Biochemist: The target is a DUF6362 domain-containing protein from Magnetococcaceae: MREQKWDAPAVAKRLEEAAFTMKRLPVKGLKPEEVRSAWPEVIHEFYDAYGWGTAEARLGPPSPAAIDRLDEVMGWLEWLEPDHRRLVWYRAERVPWKLLMRRFGRARSTLAAHWKSAIFQVVAVLNQGKRVRTF

The starting binder is this nanobody, numbered sequentially along its chain: QWQLVESGGGLVQAGGSLRLSCTASGRTISNLDMGWYRQTAGNEREWVAFIKSDGSANYADSVKGRFTISRDNAKNTVYLQMNSLKPEDTAVYYCARVYLGPFGNLNVAYWGQGTPVTVSS

Here is the predicted structure of the unmutated complex.
Amino acid sequence: MREQKWDAPAVAKRLEEAAFTMKRLPVKGLKPEEVRSAWPEVIHEFYDAYGWGTAEARLGPPSPAAIDRLDEVMGWLEWLEPDHRRLVWYRAERVPWKLLMRRFGRARSTLAAHWKSAIFQVVAVLNQGKRVRTF
Amino acid sequence: QWQLVESGGGLVQAGGSLRLSCTASGRTISNLDMGWYRQTAGNEREWVAFIKSDGSANYADSVKGRFTISRDNAKNTVYLQMNSLKPEDTAVYYCARVYLGPFGNLNVAYWGQGTPVTVSS
Repeated sequence: MREQKWDAPAVAKRLEEAAFTMKRLPVKGLKPEEVRSAWPEVIHEFYDAYGWGTAEARLGPPSPAAIDRLDEVMGWLEWLEPDHRRLVWYRAERVPWKLLMRRFGRARSTLAAHWKSAIFQVVAVLNQGKRVRTF
Repeated sequence: QWQLVESGGGLVQAGGSLRLSCTASGRTISNLDMGWYRQTAGNEREWVAFIKSDGSANYADSVKGRFTISRDNAKNTVYLQMNSLKPEDTAVYYCARVYLGPFGNLNVAYWGQGTPVTVSS
């Protein structure tokens, strides 16, 4: 049996899946000040306009399997530098490039290159890893 | 299925100490972000503390300086050391698997069954 090999589309798809799973989890607690500095800043105009943070009641909680897949992806993010981690997570949430250009103060082509570089870094680490779970 | 199991609760006099433990059966929690919550009757669960996978910790203002969250990866266990206990710390304490969401909010994926703590005056 050949070892599983990751590519950029597969990584990006798992990141989007993880972001949707996160949105389905119940929110219980206030933002700790120290913790806020470690995570991407909220792009309020995007989240307020689309209401994704309030959709959890309609969709119900994610399955245990979806939580396991989310945990795997969260581990991938630890391999990225903080600025790349922020960009990748915003894109996984489908934040438009237009808003990211304003937020980061960079041209779209620059952000897209940074995003691509970060995705390929995840791909590289995954493919140099030992074995994936066997069936 | 796996579950979170809390222990170490009980009765204690004001000014005393307790250490709560949280262990998962059937799953490793050693590198997961974990939290402690508490609940009094008729109220929503209140966040107390969390510990990140890297060991860094954060606390609610009401317990800062008195409570310490810690992790022992070799024992697959997270602890809450509660010192200088006050009657208002009386609650059922819950261990939880948490995530730091993009809004800075704590999202909870799993709860433990709870361990009661009573602090008498």

Structural biologist: All structures and binding effects here are computed, not measured.

Biochemist: The first trial pairs p.Asn58Arg with p.Leu106Gln. In CDR2, Asn58 touches target Val35; in CDR3, Leu106 makes a backbone-to-backbone hydrogen bond with target Lys28. What happens?

Structural biologist: Predicted binding is about the same, so the starting design remains our reference, the best so far. Arg58 has no lasting contact. Gln106 keeps the backbone bond, which needs no particular side chain, and rests against target Lys28 and Gly29.

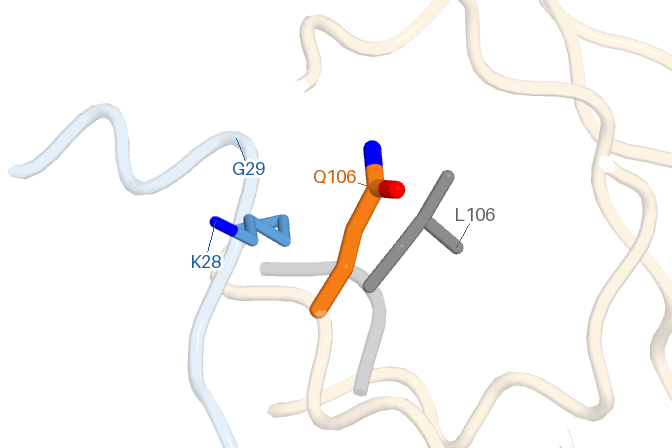
The p.Leu106Gln swap beside target Lys28 and Gly29, with the old side chain gray, the new one orange and target residues blue. The close-ups each come from a single predicted structure, whose polar contacts are dashed; the text follows the consensus of the predictions, so the two can differ.

Biochemist: And p.Pro102Thr? This CDR3 proline only grazes target Trp39, Pro40, Val42 and Tyr47.

Structural biologist: Predicted binding is stronger, and this becomes the reference. Thr102 touches target Trp39 and Tyr90 and hydrogen-bonds to Glu93 and, through its backbone, Trp39. Threonine offers a hydroxyl and a backbone NH, both absent from proline, which probably suits these polar partners.

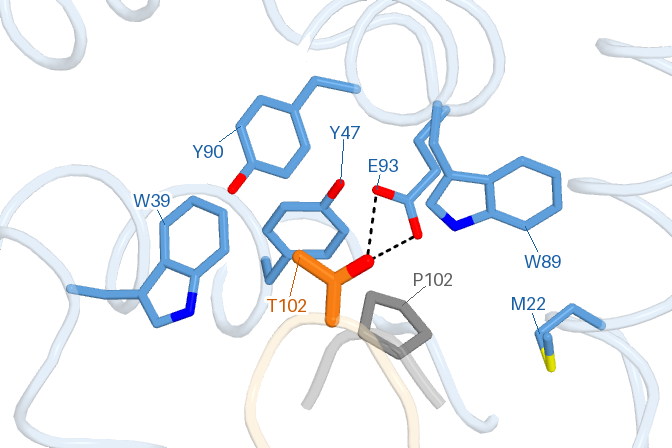
The p.Pro102Thr swap among target Trp39, Tyr90 and Glu93.

Biochemist: Next door, Phe103 lies against target Trp39, Ile43, His44 and Tyr47. What does p.Phe103Lys do?

Structural biologist: It is predicted to be neutral and is not kept. Lys103 retains only target Tyr47, suggesting that the ring's wider contacts are dispensable.

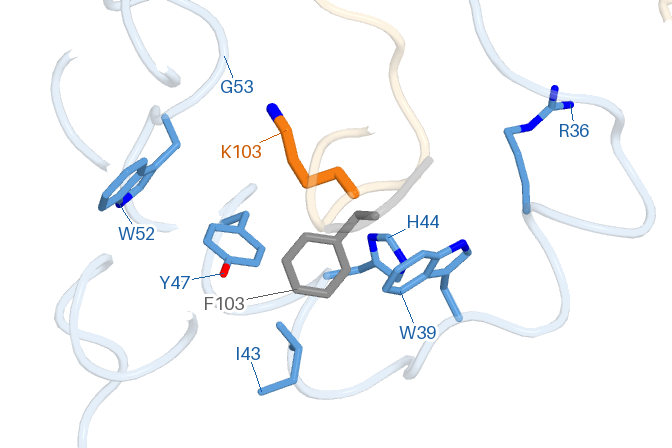
The p.Phe103Lys swap near target Trp39, Ile43, His44 and Tyr47.

Biochemist: How about p.Tyr99Asp with p.Asn107Tyr? Both original CDR3 residues touch target Met22 and Leu25; Tyr99 also meets target Leu70 and hydrogen-bonds to Asp71.

Structural biologist: The modelled interaction gets far weaker, so the reference stands. The variant cannot be placed reliably, leaving its contacts unknown. Aspartate might repel target Asp71 while giving up hydrophobic contact, or Tyr107 might be too bulky.

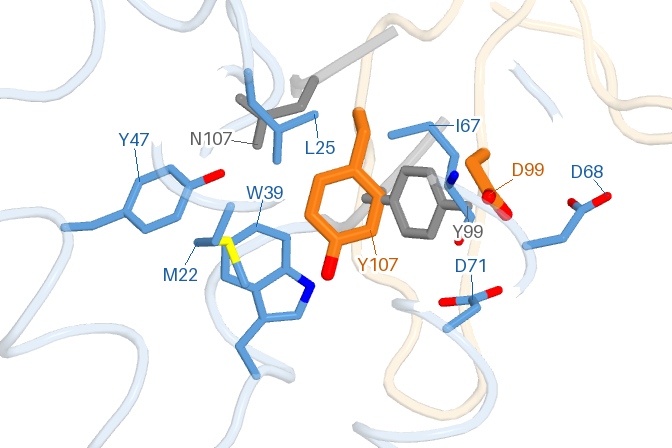
The p.Tyr99Asp and p.Asn107Tyr swaps with target Met22, Leu25 and Asp71.

Biochemist: What about p.Phe103Ser with p.Ala109Tyr? Phe103 lies on the target patch around Trp39 and Tyr47, and CDR3's Ala109 against target Leu25 and Ile67.

Structural biologist: This variant is predicted to bind far more weakly and is dropped. No trustworthy arrangement emerges. Since lysine is tolerated at 103, I suspect crowding by Tyr109, although serine could contribute.

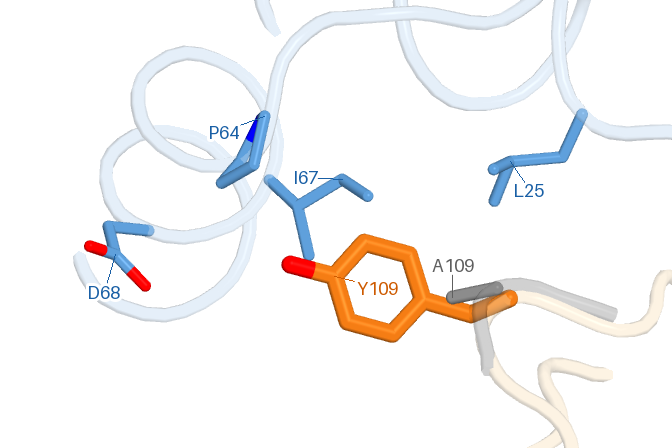
The p.Ala109Tyr swap, overlaid on the reference's pose, near target Leu25 and Ile67.

Biochemist: And p.Phe103Trp alone, on that same patch?

Structural biologist: Predicted binding hardly changes, so phenylalanine stays. Trp103 touches target Trp39, Ile43 and Tyr47, and trades His44 for Val95. The larger ring seems to offer no net advantage.

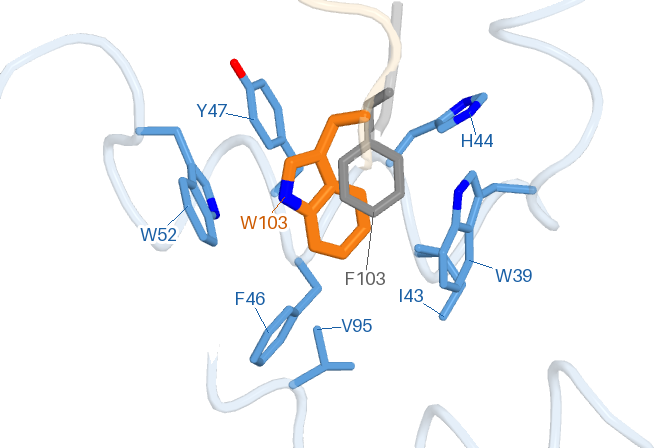
The p.Phe103Trp swap among target Trp39, Ile43, Tyr47 and Val95.

Biochemist: In CDR3, Asn105 just brushes target Val27 and Lys31. How does p.Asn105Tyr fare?

Structural biologist: The swap is predicted to be neutral and is left behind. Tyr105 reaches target Val27, Leu30 and Tyr47, so added contact alone does not guarantee a better prediction.

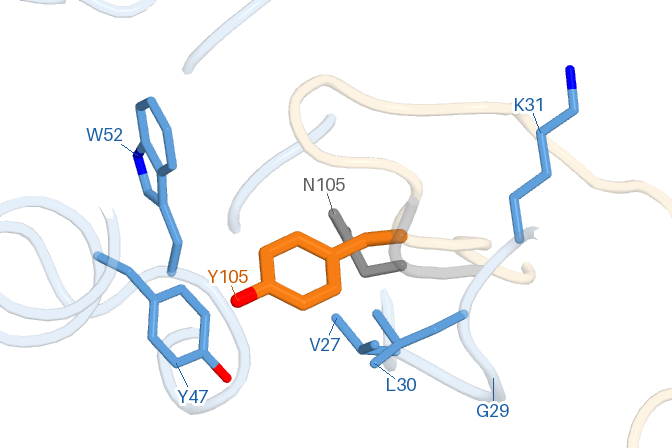
The p.Asn105Tyr swap beside target Val27, Leu30 and Tyr47.

Biochemist: The next trial combines p.Leu106Gln with p.Tyr110Gln. Leu106 has its backbone bond to target Lys28, and CDR3's Tyr110 leans on target Ile67.

Structural biologist: Predicted binding is much weaker, and the reference holds. Gln106 bonds to the backbone of target Lys28 and Gly29, but Gln110 finds no stable partner, and binder Tyr37 loses its hydrogen bond to target Lys28. Gln106 is tolerated in the first trial, making loss of the Tyr110 ring the likelier cause.

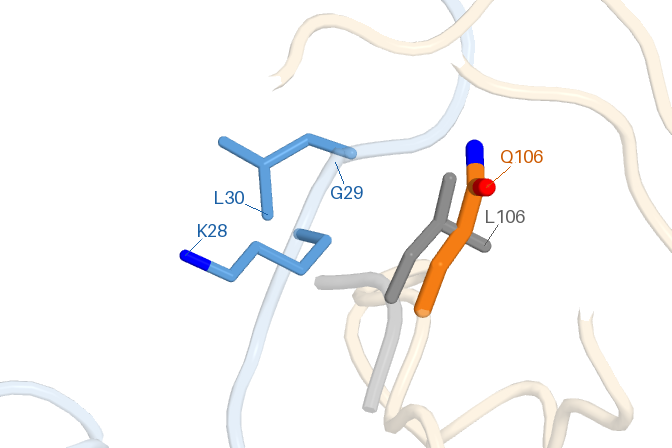
The p.Leu106Gln swap alongside target Lys28, Gly29 and Leu30.

Biochemist: Arg97 in CDR3 forms a salt bridge with target Asp71. What comes of p.Arg97Lys?

Structural biologist: The modelled interaction is essentially unchanged, and arginine stays. Lys97 preserves the bridge, so either positive side chain appears to serve.

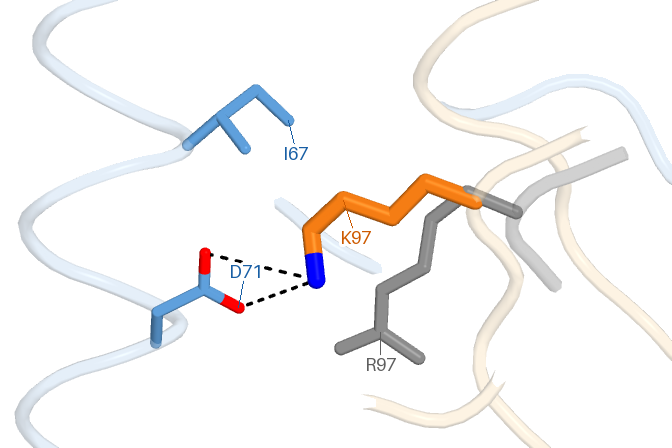
The p.Arg97Lys swap near target Ile67 and Asp71.

Biochemist: And p.Gly104Gln? This CDR3 glycine skims target Leu30, Lys31, Pro32 and Val35.

Structural biologist: It is predicted to be neutral and is not adopted. Gln104 rests on target Val35, and binder Glu44 gains a salt bridge to target Lys28, with no evident payoff.

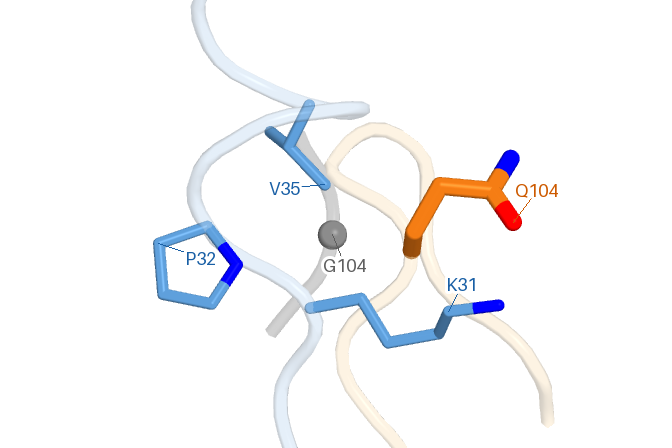
The p.Gly104Gln swap beside target Lys31, Pro32 and Val35.

Biochemist: What about p.Asp33Glu with p.Asn107Met? Asp33 in CDR1 has no consistent target partner, while Asn107 touches target Met22 and Leu25.

Structural biologist: This design is predicted to bind more tightly and becomes the reference. Glu33 remains unengaged, whereas Met107 keeps both contacts and adds target Pro26, Val27 and Trp52. A flexible, nonpolar chain plausibly suits this hydrophobic patch better than an amide, though the swaps are not tested separately.

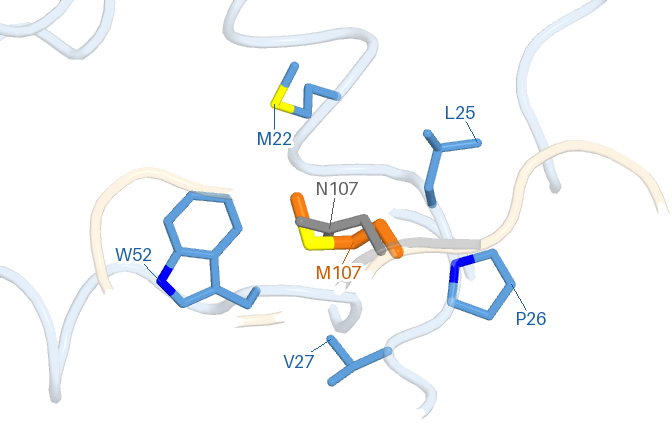
The p.Asn107Met swap among target Met22, Leu25, Pro26, Val27 and Trp52.

Biochemist: Next come p.Leu32Lys and p.Asn105Gln. Leu32 in CDR1 makes no regular contact, and Asn105 now touches target Trp52.

Structural biologist: The pair is predicted to be beneficial, and both enter the reference. Lys32 meets target Asp71, Gln105 spans target Val27 and Trp52, and binder Asn31 reaches target Glu78. Positive charge near an acid may help, as may glutamine's longer reach.

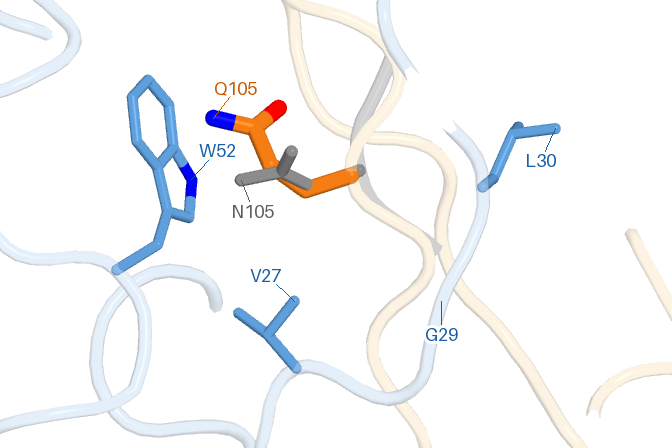
The p.Asn105Gln swap near target Val27 and Trp52.

Biochemist: And p.Asn31Tyr with p.Leu106Thr? Asn31 touches target Glu78; Leu106 rests on target Gly29 and bonds to the backbone there and at Lys28.

Structural biologist: Predicted binding stays level, so neither is kept. Tyr31 loses its contact, while Thr106 preserves both backbone bonds. The main chain again seems to be what matters at 106.

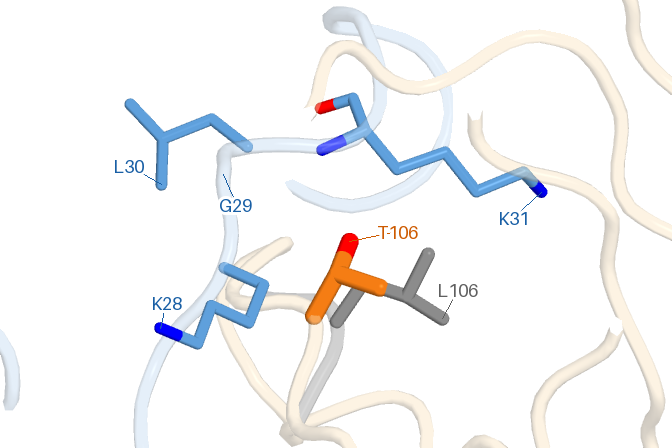
The p.Leu106Thr swap beside target Lys28 and Gly29.

Biochemist: What happens with p.Lys32Leu and p.Thr102Pro, both restoring starting residues? Lys32 touches target Asp71; Thr102 now contacts target Tyr47 and Tyr90 and hydrogen-bonds to Glu93.

Structural biologist: The modelled interaction gets much weaker, and the reference is retained. The binder shifts, Leu32 scarcely reaches target Asp71, and Pro102 meets target Tyr47 and Trp52 without the Glu93 bond. Binder Phe103 also leaves target Trp39 and Ile43. This fits threonine's earlier benefit, but both reversions may contribute.

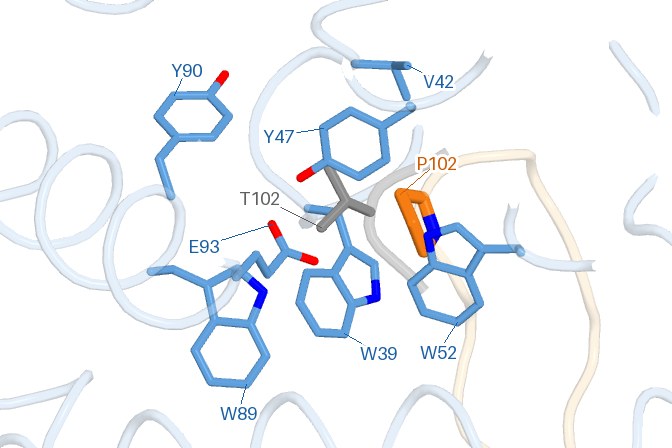
The p.Thr102Pro swap among target Tyr47, Trp52, Tyr90 and Glu93.

Biochemist: How about p.Gln105Asn with p.Tyr110Val? Gln105 touches target Val27 and Trp52, and Tyr110 target Ile67.

Structural biologist: Predicted binding is weaker, so both are discarded. Asn105 keeps only target Val27, and Val110 hardly reaches target Ile67. Binder Lys32 and Met107 also lose target Asp71 and Pro26, respectively. Either shortened side chain could be responsible.

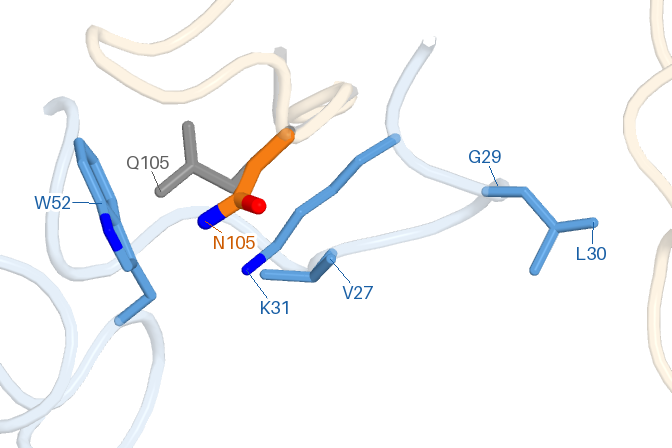
The p.Gln105Asn swap near target Val27 and Trp52.

Biochemist: And p.Ile29Val with p.Tyr110Leu? Ile29 in CDR1 has no settled contact, while Tyr110 sits against target Ile67.

Structural biologist: The pair is predicted to be deleterious, leaving the reference in place. Neither new residue holds a contact, and binder Thr102 loses its bond to target Glu93, although binder Lys32 gains a salt bridge to target Asp71. Hydrophobicity alone seems insufficient at 110, though every swap there comes with another.

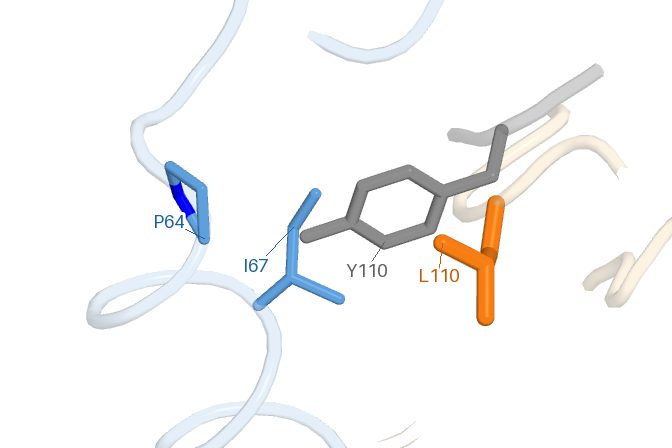
The p.Tyr110Leu swap beside target Pro64 and Ile67.

Biochemist: What does p.Lys32Glu do, where the lysine touches target Asp71?

Structural biologist: The variant is predicted to bind more weakly, so lysine stays. Glu32 puts negative charge beside target Asp71, making repulsion the likely reason. Binder Arg27 also moves its salt bridge from target Asp68 to Asp71.

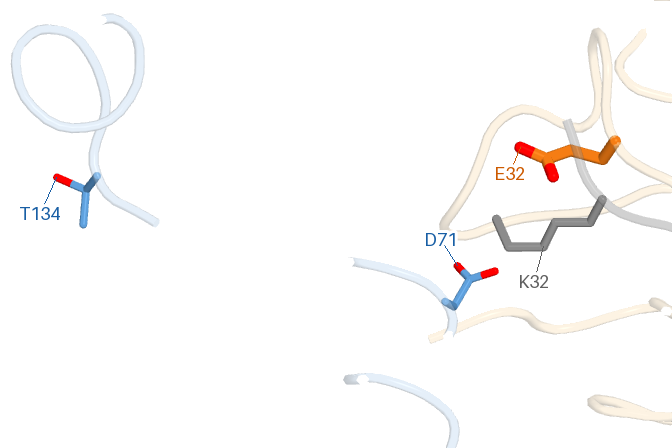
The p.Lys32Glu swap near target Asp71 and Thr134.

Biochemist: Which design is best overall?

Structural biologist: The one carrying p.Leu32Lys, p.Asp33Glu, p.Pro102Thr, p.Asn105Gln and p.Asn107Met. Its predicted binding is far stronger than the starting design's, and its interface is modelled with confidence. Its sequence is: QWQLVESGGGLVQAGGSLRLSCTASGRTISNKEMGWYRQTAGNEREWVAFIKSDGSANYADSVKGRFTISRDNAKNTVYLQMNSLKPEDTAVYYCARVYLGTFGQLMVAYWGQGTPVTVSS

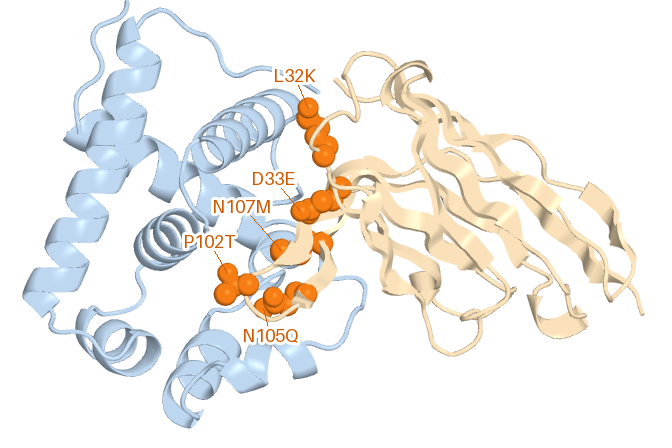
The whole final complex, with the target pale blue, the binder pale orange and side chains that differ from the start as orange spheres.

Biochemist: So what does this target want from a binder?

Structural biologist: The predictions favor an interface carried mainly by CDR3. The target's hydrophobic patch around Met22 and Leu25 takes binder Tyr99, a flexible nonpolar chain like Met107 and probably a small residue at 109. The backbones of binder 106 and 108 pair with the target loop from Pro26 to Gly29, while framework Tyr37 and Trp111 lie against target Lys28.

They also favor positive side chains at binder 27, 32 and 97, facing target Asp68 and Asp71, and a hydrogen-bond donor like Thr102 for target Glu93. Glutamine at 105 may help by spanning target Val27 and Trp52, and Tyr110 seems worth keeping against target Ile67. Binder positions 103, 104 and 106 tolerate some variety without predicted gain.

The predictions argue against negative charge at 32 and proline at 102. Less certainly, because those swaps come in pairs, they argue against aspartate at 99, tyrosine at 107 or 109, serine at 103 and losing the ring at 110.